The target is a DUF3006 domain-containing protein from Clostridium.

Target sequence: MKEMFYIVDRIEGNNAILEDKEGNIINVEITNIRGNLKEGSVLYKKDSLYFIDEEATRIRSEEINNLLKGLWED

Starting nanobody, numbered sequentially along its chain: QVQLVETGGGLVQPGGSLRLSCTASGFTVEYAFLNWVRQAPGKGLEWLSRINDGDGEKKYADSVKGRFTISRDNAKNTLYLQMNSLQPDDTAVYFCARVGYRISQGEPDALSWGQGTQVTVSS

The two are predicted to dock like this:
């Protein structure tokens, strides 16, 4: 079910710019995305719609935040 | 191409206030994970504040809590830092930073930050 996933890189106007696991860039209209969209959201495609995997998104966000701890003095 | 431009810095007396702006292009601030950081002379980067995408939850470093306020104006695609009760220790170059989440990068990347804006607090 999660074999094909996408990461939201950024949003420009009404389009989300996605990256798939092979590094391909895909433009998807926001109206075709379901869930709480943000940069870093992990999506899976079902039929013509994209859905946010909230658990996968949370896990990836934690991984990124842990890596960031080494970049700044707090 | 993602761009960030910091403005609003300057010379201010102790106890004064400044509002910094970070104007973004090539992405939409509402959906982004954005941070303010600063670098004082001869020191490393110090994280100050962040605003979560979507819900707008705000976090602050203890050193600035109660004096600094992060906010954004989605219509202007701009991030702000309101700085009150400024002290000489706040003298630094201030940057806003966007963190990228692309699969192909592997590590967090703060490539998306501007040239910074200088804040000098002096009598």
């Amino acid at each position: 079910m999660k074999e094909m996933f996408y990461i939201v890189d950024r949003i420009e106007g009404n389009n989300a710019i996605l990256e798939d696991k092979e590094g391909n860039i895909i433009n998807v209209e926001i109206t075709n995305i379901r869930g709480n969209l943000k940069e870093g959201s992990v999506l899976y495609k079902k039929d013509s719609l994209y859905f946010i995997d909230e658990e996968a998104t949370r896990i990836r966000s934690e991984e990124i935040n842990n890596l960031l701890k080494g970049l700044w003095e707090d | 191409q993602v761009q960030l431009v910091e403005t609003g810095g300057g010379l201010v007396q102790p106890g004064g206030s400044l509002r910094l702006s970070c104007t973004a292009s090539g992405f939409t601030v509402e959906y982004a994970f954005l941070n303010w950081v600063r670098q004082a002379p001869g020191k490393g980067l110090e994280w100050l504040s962040r605003i979560n995408d979507g819900d707008g939850e705000k976090k602050y470093a203890d050193s600035v809590k109660g004096r600094f306020t992060i906010s954004r104006d989605n219509a202007k695609n701009t991030l702000y830092l309101q700085m009150n009760s400024l002290q000489p220790d706040d003298t630094a170059v201030y940057f806003c930073a966007r963190v990228g989440y692309r699969i192909s990068q592997g590590e967090p990347d703060a490539l998306s930050w501007g040239q910074g804006t200088q804040v000098t607090v002096s009598s």

All structures and binding effects described here are computed, not measured.

## Variant 1

The binder's phenylalanine 27 changes to glycine in CDR1, and valine 99 to proline and tyrosine 101 to alanine in CDR3. Phe27 originally rests against target Arg10, Val99 against Leu68, and Tyr101 against Glu39, Gly40 and Ile64, with a backbone hydrogen bond to Arg60.

The swaps are predicted to impair binding severely, and the starting design remains the parent. No reliable complex emerges. Lost aromatic packing and altered loop flexibility are both plausible causes.

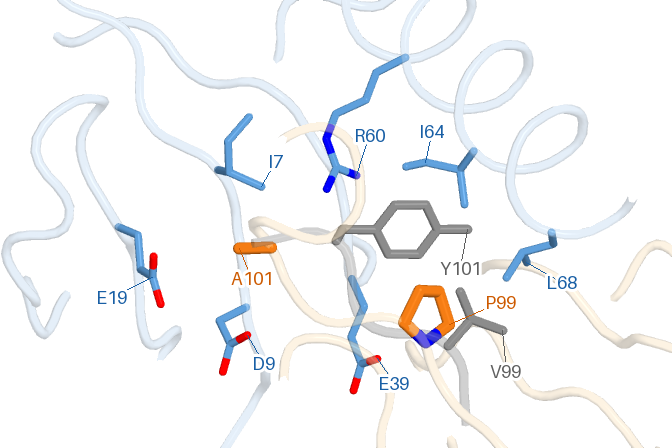
Tyrosine 101 to alanine and valine 99 to proline near target Glu39, Ile64 and Leu68, with old side chains gray, new ones orange and target residues blue. Throughout, dashed lines are the polar contacts of just the one model drawn; the text goes by what most predictions agree on, which may be fewer bonds.

## Variant 2

This variant changes phenylalanine 33 to glutamate in CDR1, and tyrosine 101 to phenylalanine and isoleucine 103 to arginine in CDR3. Phe33 grazes target Asn65, Tyr101 lies against Glu39, Gly40 and Ile64, and Ile103 touches Phe5 and Ile7.

The combination is predicted to improve binding and becomes the parent. Glu33 stays peripheral, and Phe101 keeps the tyrosine's contacts, suggesting that the hydroxyl is dispensable. Arg103 retains target Ile7 and a backbone hydrogen bond to Glu19 but loses Phe5. These contacts do not explain the gain.

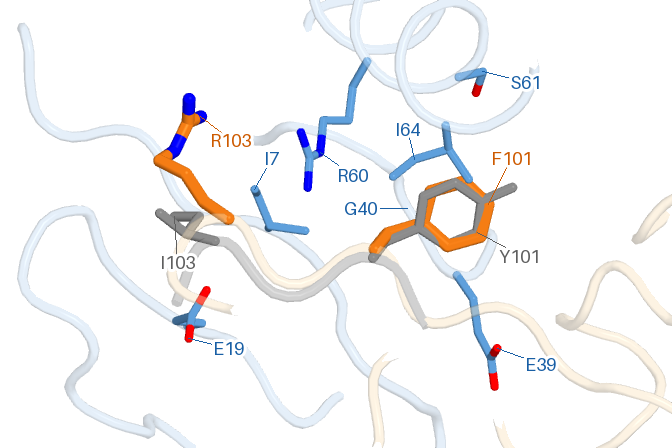
Tyrosine 101 to phenylalanine and isoleucine 103 to arginine, with target Ile7, Glu19, Glu39 and Ile64.

## Variant 3

In CDR3, alanine 97 changes to isoleucine, arginine 98 to aspartate and glutamine 105 to histidine. Only Arg98 engages the target steadily, forming salt bridges with Asp9 and Glu39 and a hydrogen bond to the Asp9 backbone.

A large impairment of binding is predicted, and the binder's placement becomes uncertain. Aspartate probably replaces attraction to these acids with repulsion, although the other swaps may contribute.

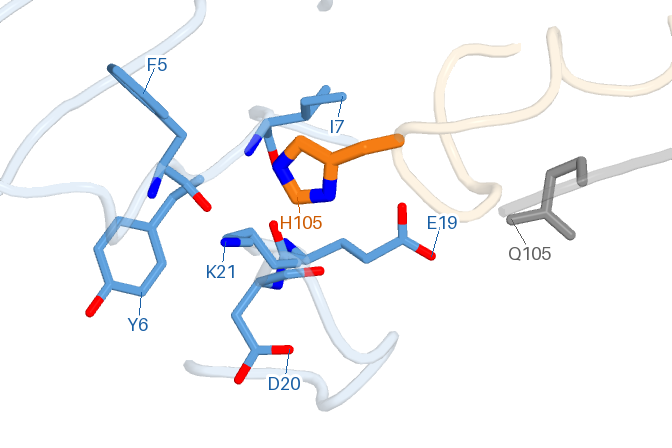
Glutamine 105 to histidine, overlaid on the parent's pose near target Phe5, Ile7 and Lys21.

## Variant 4

The CDR3 swaps are phenylalanine 101 to methionine and leucine 111 to valine. Phe101 contacts target Glu39, Gly40 and Ile64, while Leu111 meets the helical residues Leu68 and Leu71.

The pair is predicted to impair binding. Met101 loses target Ile64 and Val111 loses Leu68, so thinner coverage of the hydrophobic helix face is a likely cause.

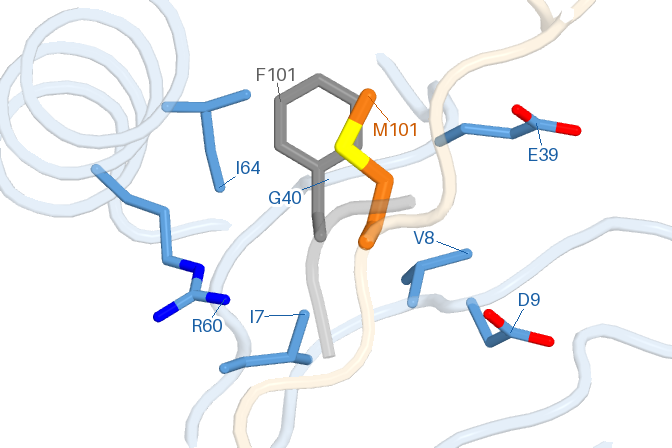
Phenylalanine 101 to methionine beside target Glu39, Gly40 and Ile64.

## Variant 5

Tyrosine 31 to leucine in CDR1 accompanies arginine 98 to serine and arginine 102 to lysine in CDR3. Tyr31 sits against target Ile11, Leu37 and Lys38. Arg98 forms salt bridges with target Asp9 and Glu39, and Arg102 with Glu19.

Together they are predicted to impair binding greatly, leaving no dependable structure. Losing the ring and disturbing the charge pairing could both matter.

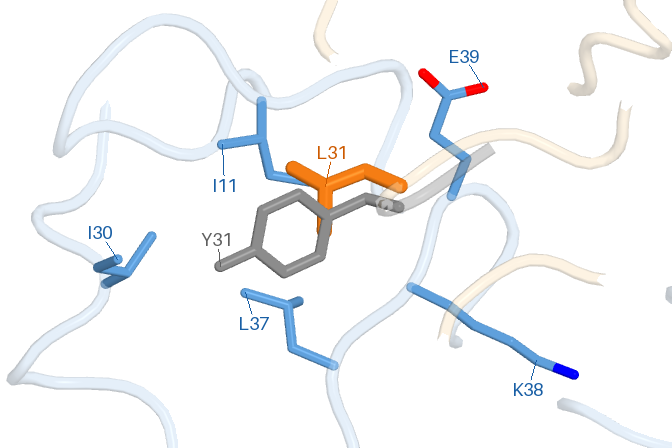
Tyrosine 31 to leucine, overlaid on the parent's pose near target Ile11, Leu37 and Lys38.

## Variant 6

The only swap is phenylalanine 27 to tyrosine, where CDR1 leans on target Arg10.

The added hydroxyl is predicted to impair binding severely. It may crowd its neighbors or be buried without a partner, but no trustworthy pose is available to settle the cause.

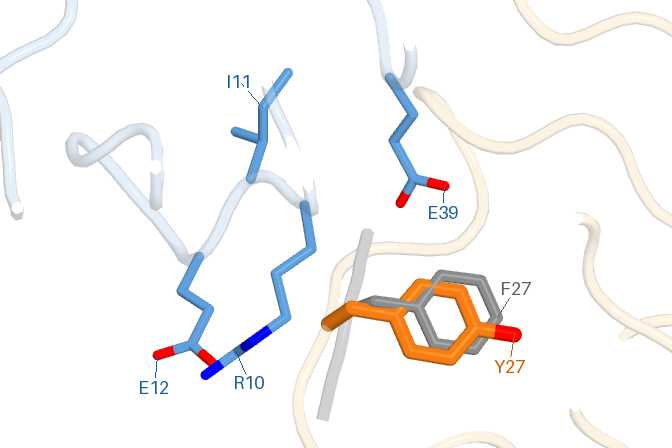
Phenylalanine 27 to tyrosine beside target Arg10, Ile11 and Glu12.

## Variant 7

Phenylalanine 101 changes to proline in CDR3. The parent's ring touches target Glu39, Gly40 and Ile64, and its backbone hydrogen-bonds to Arg60.

This swap is predicted to impair binding. Pro101 trades those contacts for packing against target Asp9. Binder Arg98 loses its salt bridge to Asp9, and Arg102 its packing against Asp9 and Glu19. New salt bridges join Arg102 to target Glu63 and Arg103 to Glu19, and Ser104 reaches target Lys21, but the rearrangement apparently fails to compensate.

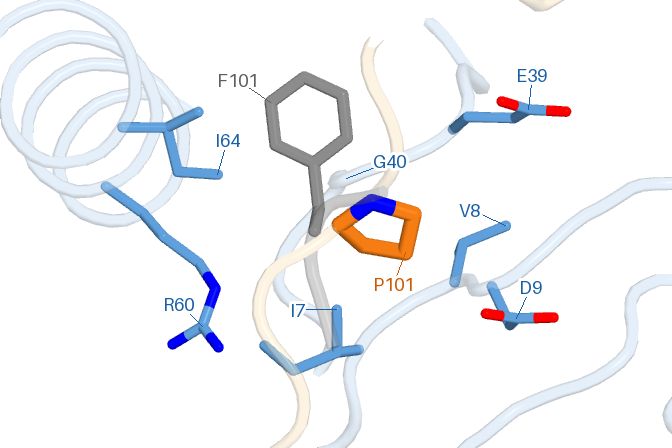
Phenylalanine 101 to proline among target Asp9, Glu39, Arg60 and Ile64.

## Variant 8

Within CDR3, arginine 98 changes to glutamine, arginine 102 to tryptophan and serine 104 to tyrosine. The arginines pair with target Asp9, Glu39 and Glu19, and the serine hydrogen-bonds to Glu19.

The set is predicted to impair binding sharply, and no credible bound arrangement results. Removing polar partners from the acidic patch is a likely reason, though no single swap can be blamed.

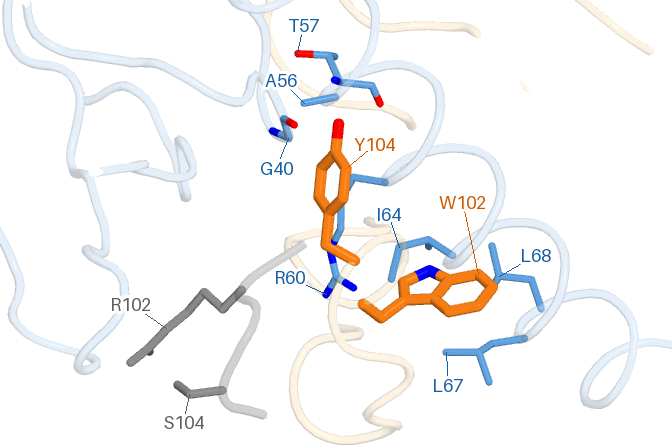
Arginine 102 to tryptophan and serine 104 to tyrosine, overlaid on the parent's pose with target Arg60, Ile64 and Leu67.

## Variant 9

Arginine 102 changes to aspartate. This CDR3 arginine lies along target Asp9 and Glu19, forms a salt bridge with Glu19 and hydrogen-bonds through its backbone to Arg60.

Alone, the charge reversal is predicted to impair binding severely. The complex cannot be modelled reliably, plausibly because a carboxylate now faces the target's own acids.

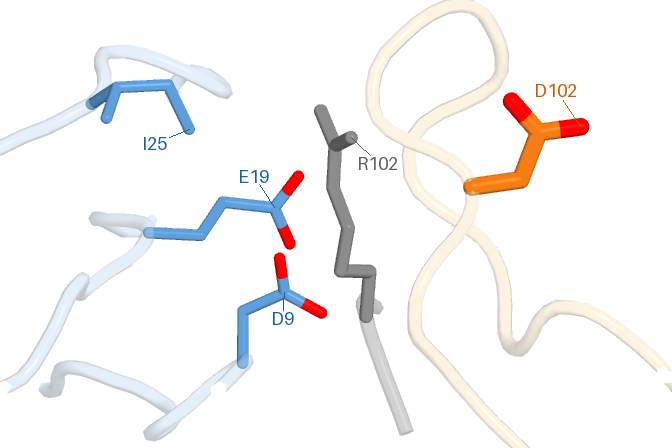
Arginine 102 to aspartate, overlaid on the parent's pose near target Asp9, Glu19 and Ile25.

## Variant 10

Serine 104 to tyrosine replaces a CDR3 side chain that hydrogen-bonds to target Glu19.

Impaired binding is predicted. Tyr104 spreads over target Phe5, Ile7, Asp20 and Lys21 and bonds to Glu19 through its backbone, while binder Pro108 reaches Ile64. However, Arg102 loses its backbone bond to target Arg60, and Arg103 leaves Ile7. The ring seems to gain packing at the expense of the serine's hydrogen bond and its neighbors' fit.

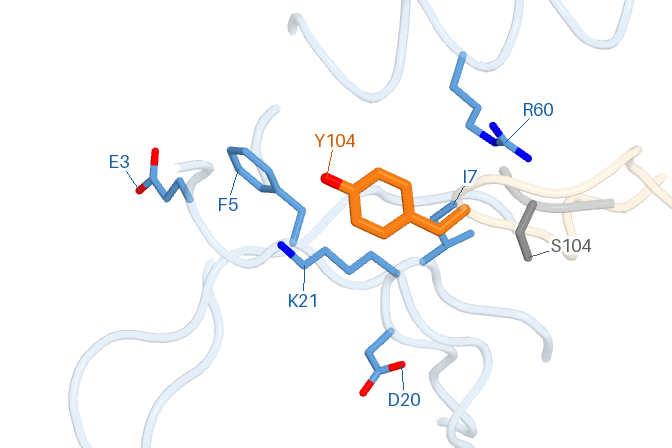
Serine 104 to tyrosine near target Phe5, Ile7 and Lys21, with the parent overlaid on the new pose.

## Variant 11

Tyrosine 31 changes to valine and glutamate 33 to leucine in CDR1, and arginine 103 to asparagine in CDR3. Tyr31 contacts target Ile11, Leu37 and Lys38, Glu33 brushes Asn65, and Arg103 touches Ile7 and bonds through its backbone to Glu19.

These swaps are predicted to impair binding greatly, with no well-defined complex. Shorter side chains at 31 and 103 may leave their target surfaces uncovered.

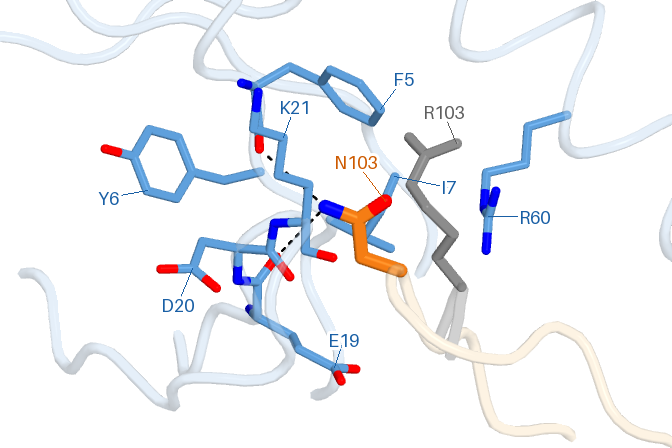
Arginine 103 to asparagine near target Ile7, Glu19 and Arg60.

## Variant 12

Aspartate 53 to asparagine in CDR2 is paired with alanine 110 to leucine in CDR3. Asp53 touches target Lys38, whereas Ala110 makes no persistent contact.

The pair is predicted to improve binding, and both swaps pass into the new parent. Asn53 keeps target Lys38 and adds a hydrogen bond to the Glu39 backbone, although binder Ala32 loses its packing against Glu39. Leu110 reaches target Ile64, Leu67 and Leu71. The gain could reflect burial of this hydrophobic helix face, the new bond, or both.

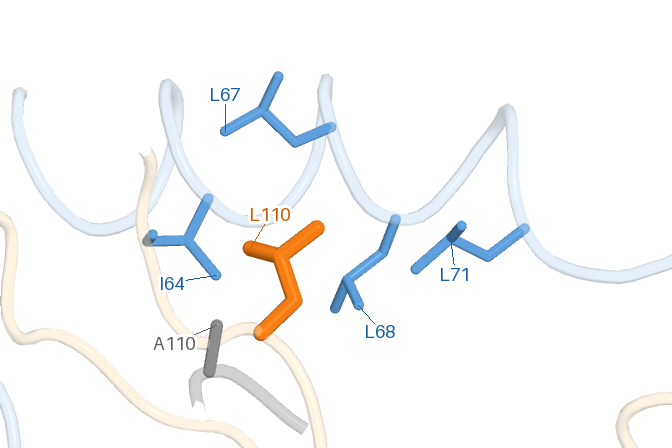
Alanine 110 to leucine beside target Ile64, Leu67, Leu68 and Leu71.

## Variant 13

Arginine 103 changes to tyrosine in CDR3. The arginine touches target Ile7, bonds through its backbone to Glu19 and lies near Arg60.

This swap is predicted to improve binding and is carried forward. Tyr103 keeps the Ile7 and Glu19 contacts and also packs against target Asp20, Lys21 and Arg60. Binder Phe101 gains target Ile7, and Leu110 gains Leu68. A neutral ring probably fills the site better while relieving repulsion from Arg60.

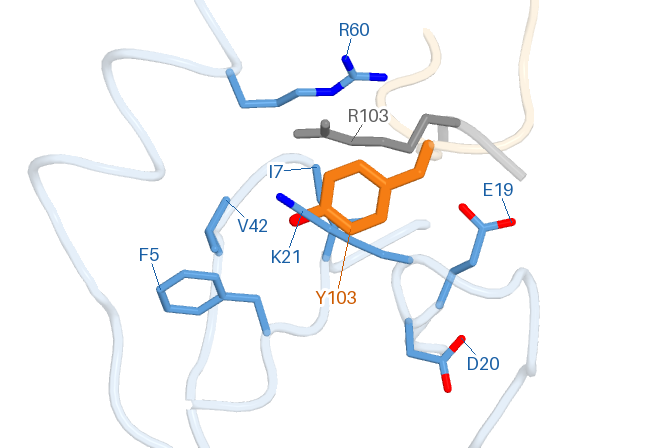
Arginine 103 to tyrosine among target Ile7, Asp20, Lys21 and Arg60.

## Variant 14

The CDR3 swaps are phenylalanine 101 to leucine and serine 104 to threonine. Phe101 contacts target Ile7, Glu39, Gly40, Ile64 and Arg60, and Ser104 hydrogen-bonds to Glu19 through side chain and backbone.

Binding is predicted to be severely impaired. Leu101 loses target Ile7 and the backbone bond to Arg60, Thr104 only skims Glu19, and binder Tyr103 separates from Arg60. This stretch appears sensitive to side-chain shape even when the chemistry stays similar.

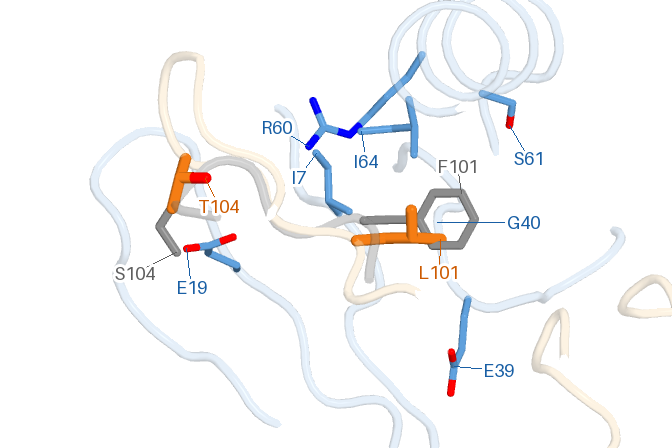
Phenylalanine 101 to leucine and serine 104 to threonine, with target Ile7, Glu19 and Arg60.

## Variant 15

Glycine 26 changes to proline in CDR1, where the binder's backbone hydrogen-bonds to target Arg10.

Proline is predicted to impair binding. It touches target Glu12, but the Arg10 bond disappears, perhaps because that bond needs a backbone geometry that glycine adopts more readily.

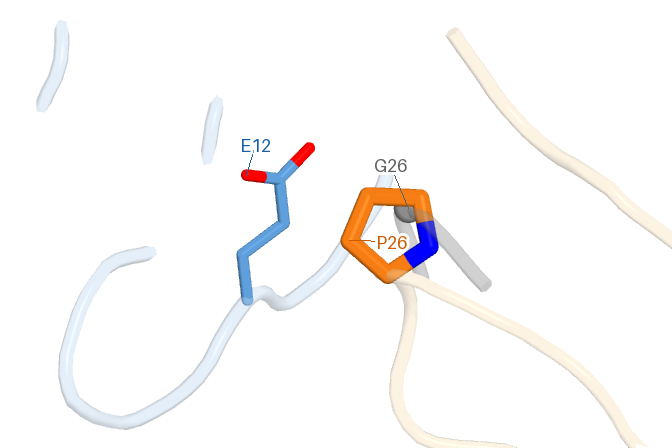
Glycine 26 to proline beside target Glu12.

## Variant 16

In CDR3, arginine 102 changes to phenylalanine, serine 104 to asparagine and glutamate 107 to leucine. Arg102 touches target Asp9 and pairs with Glu19, close to the positive Arg10. Ser104 also bonds to target Glu19, and Glu107 grazes Leu67 and Leu71.

The combination is predicted to impair binding greatly. Phe102 keeps only the backbone bond to target Arg60, Asn104 shifts to Lys21, and Leu107 finds no steady partner. Binder Ala32 regains target Glu39, while Phe101 loses Ile7. Losing the Glu19 interactions probably outweighs any relief of repulsion near Arg10.

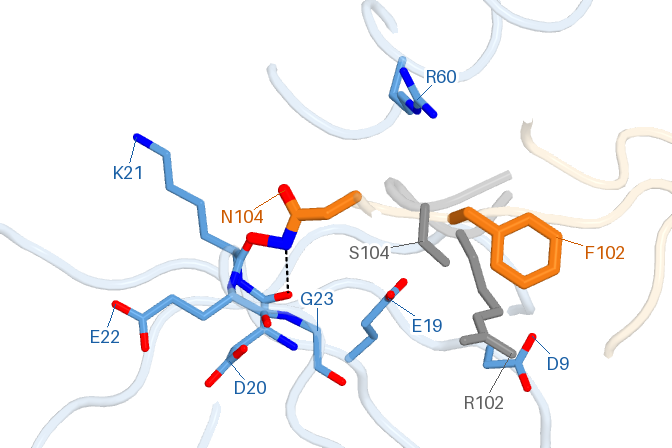
Arginine 102 to phenylalanine and serine 104 to asparagine, with target Asp9, Glu19 and Lys21.

## Variant 17

Glycine 26 to valine in CDR1 accompanies glutamate 107 to valine in CDR3. Gly26 bonds through its backbone to target Arg10, and Glu107 lies at the fringe of Leu67 and Leu71.

The swaps are predicted to impair binding. Val107 settles against target Leu67, while Val26 exchanges the Arg10 bond for contact with Glu12. The resemblance to proline points to position 26, though its effect is not isolated here.

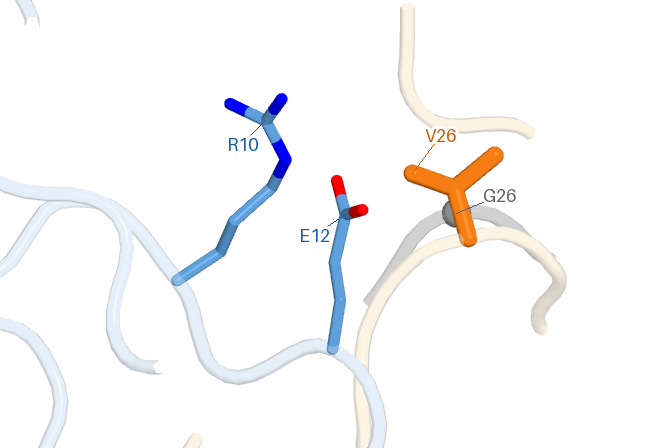
Glycine 26 to valine near target Arg10 and Glu12.

## Variant 18

In CDR1, tyrosine 31 changes to phenylalanine and alanine 32 to histidine. Tyr31 packs against target Ile11, Leu37 and Lys38 and shares a backbone hydrogen bond with Glu39, which Ala32 only brushes.

A large impairment of binding is predicted, without a reliable pose. The hydroxyl may matter, or histidine may be too bulky beside target Glu39.

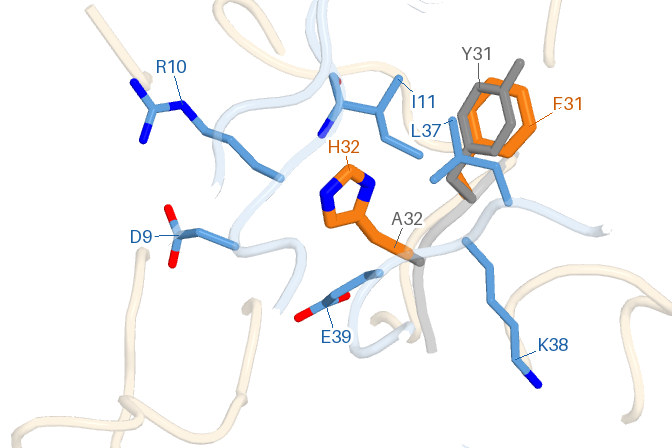
Tyrosine 31 to phenylalanine and alanine 32 to histidine, with target Ile11, Lys38 and Glu39.

## Variant 19

The CDR1 swaps are phenylalanine 27 to lysine and tyrosine 31 to tryptophan. Phe27 rests on target Arg10, and Tyr31 on Ile11, Leu37 and Lys38.

These changes are predicted to impair binding severely, and the binder's position is unresolved. Lysine could be repelled by target Arg10, and tryptophan could overfill the tyrosine's site.

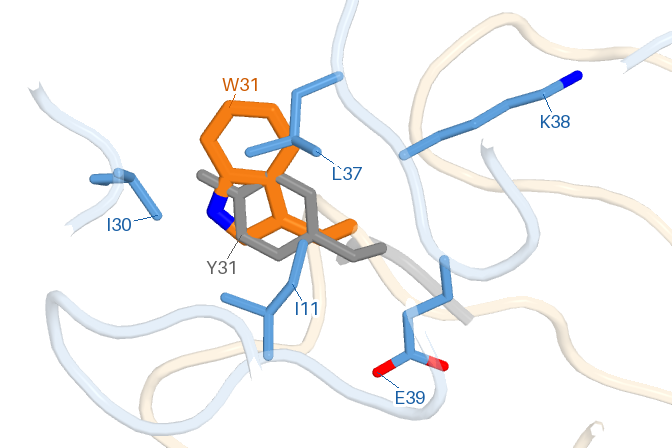
Tyrosine 31 to tryptophan near target Ile11, Leu37 and Lys38.

## Final design and target preferences

Variant 13 is the best design overall and is predicted to bind far better than the start. It carries phenylalanine 33 to glutamate, aspartate 53 to asparagine, tyrosine 101 to phenylalanine, isoleucine 103 to tyrosine and alanine 110 to leucine.

Final sequence: QVQLVETGGGLVQPGGSLRLSCTASGFTVEYAELNWVRQAPGKGLEWLSRINNGDGEKKYADSVKGRFTISRDNAKNTLYLQMNSLQPDDTAVYFCARVGFRYSQGEPDLLSWGQGTQVTVSS

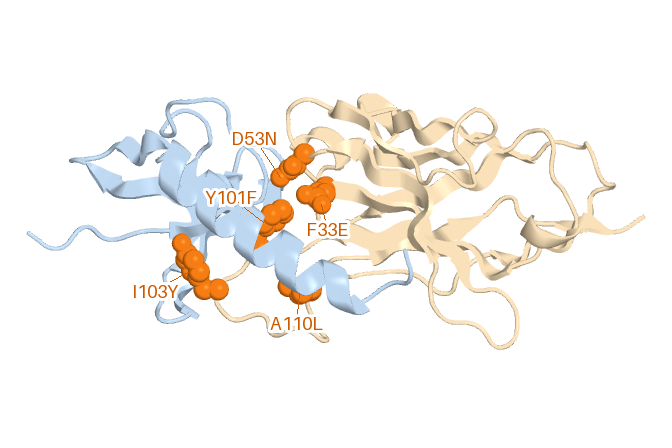
The final complex, with the target pale blue, the binder pale orange and side chains that differ from the start as orange spheres.

The predictions favor a CDR3 that meets the target's acidic Asp9, Glu19 and Glu39 with arginines at 98 and 102 and a small hydrogen-bonding serine at 104. They also favor aromatic rings at 101 and 103, and leucines at 110 and 111 against the target's hydrophobic helix. Among the retained swaps, only tyrosine at 103 is tested alone.

Elsewhere, the favored binder keeps Gly26 and Phe27 at target Arg10, Tyr31 against Ile11, Leu37 and Lys38, and Asn53 bonded to the Glu39 backbone. Binder Thr28 bonds to target Ile11, and framework Val37, Leu45 and Trp47 surround target Trp72, although none of these is varied.

The predictions argue against negative charge at binder position 102 and probably 98, a hydroxyl on the ring at 27, and larger residues at 26 or 104. Every variant that replaces Tyr31 or removes the aromatic ring at 101 also fares worse, mostly alongside other swaps. Added packing is favored where it preserves the existing hydrogen bonds and salt bridges, and disfavored where it displaces them.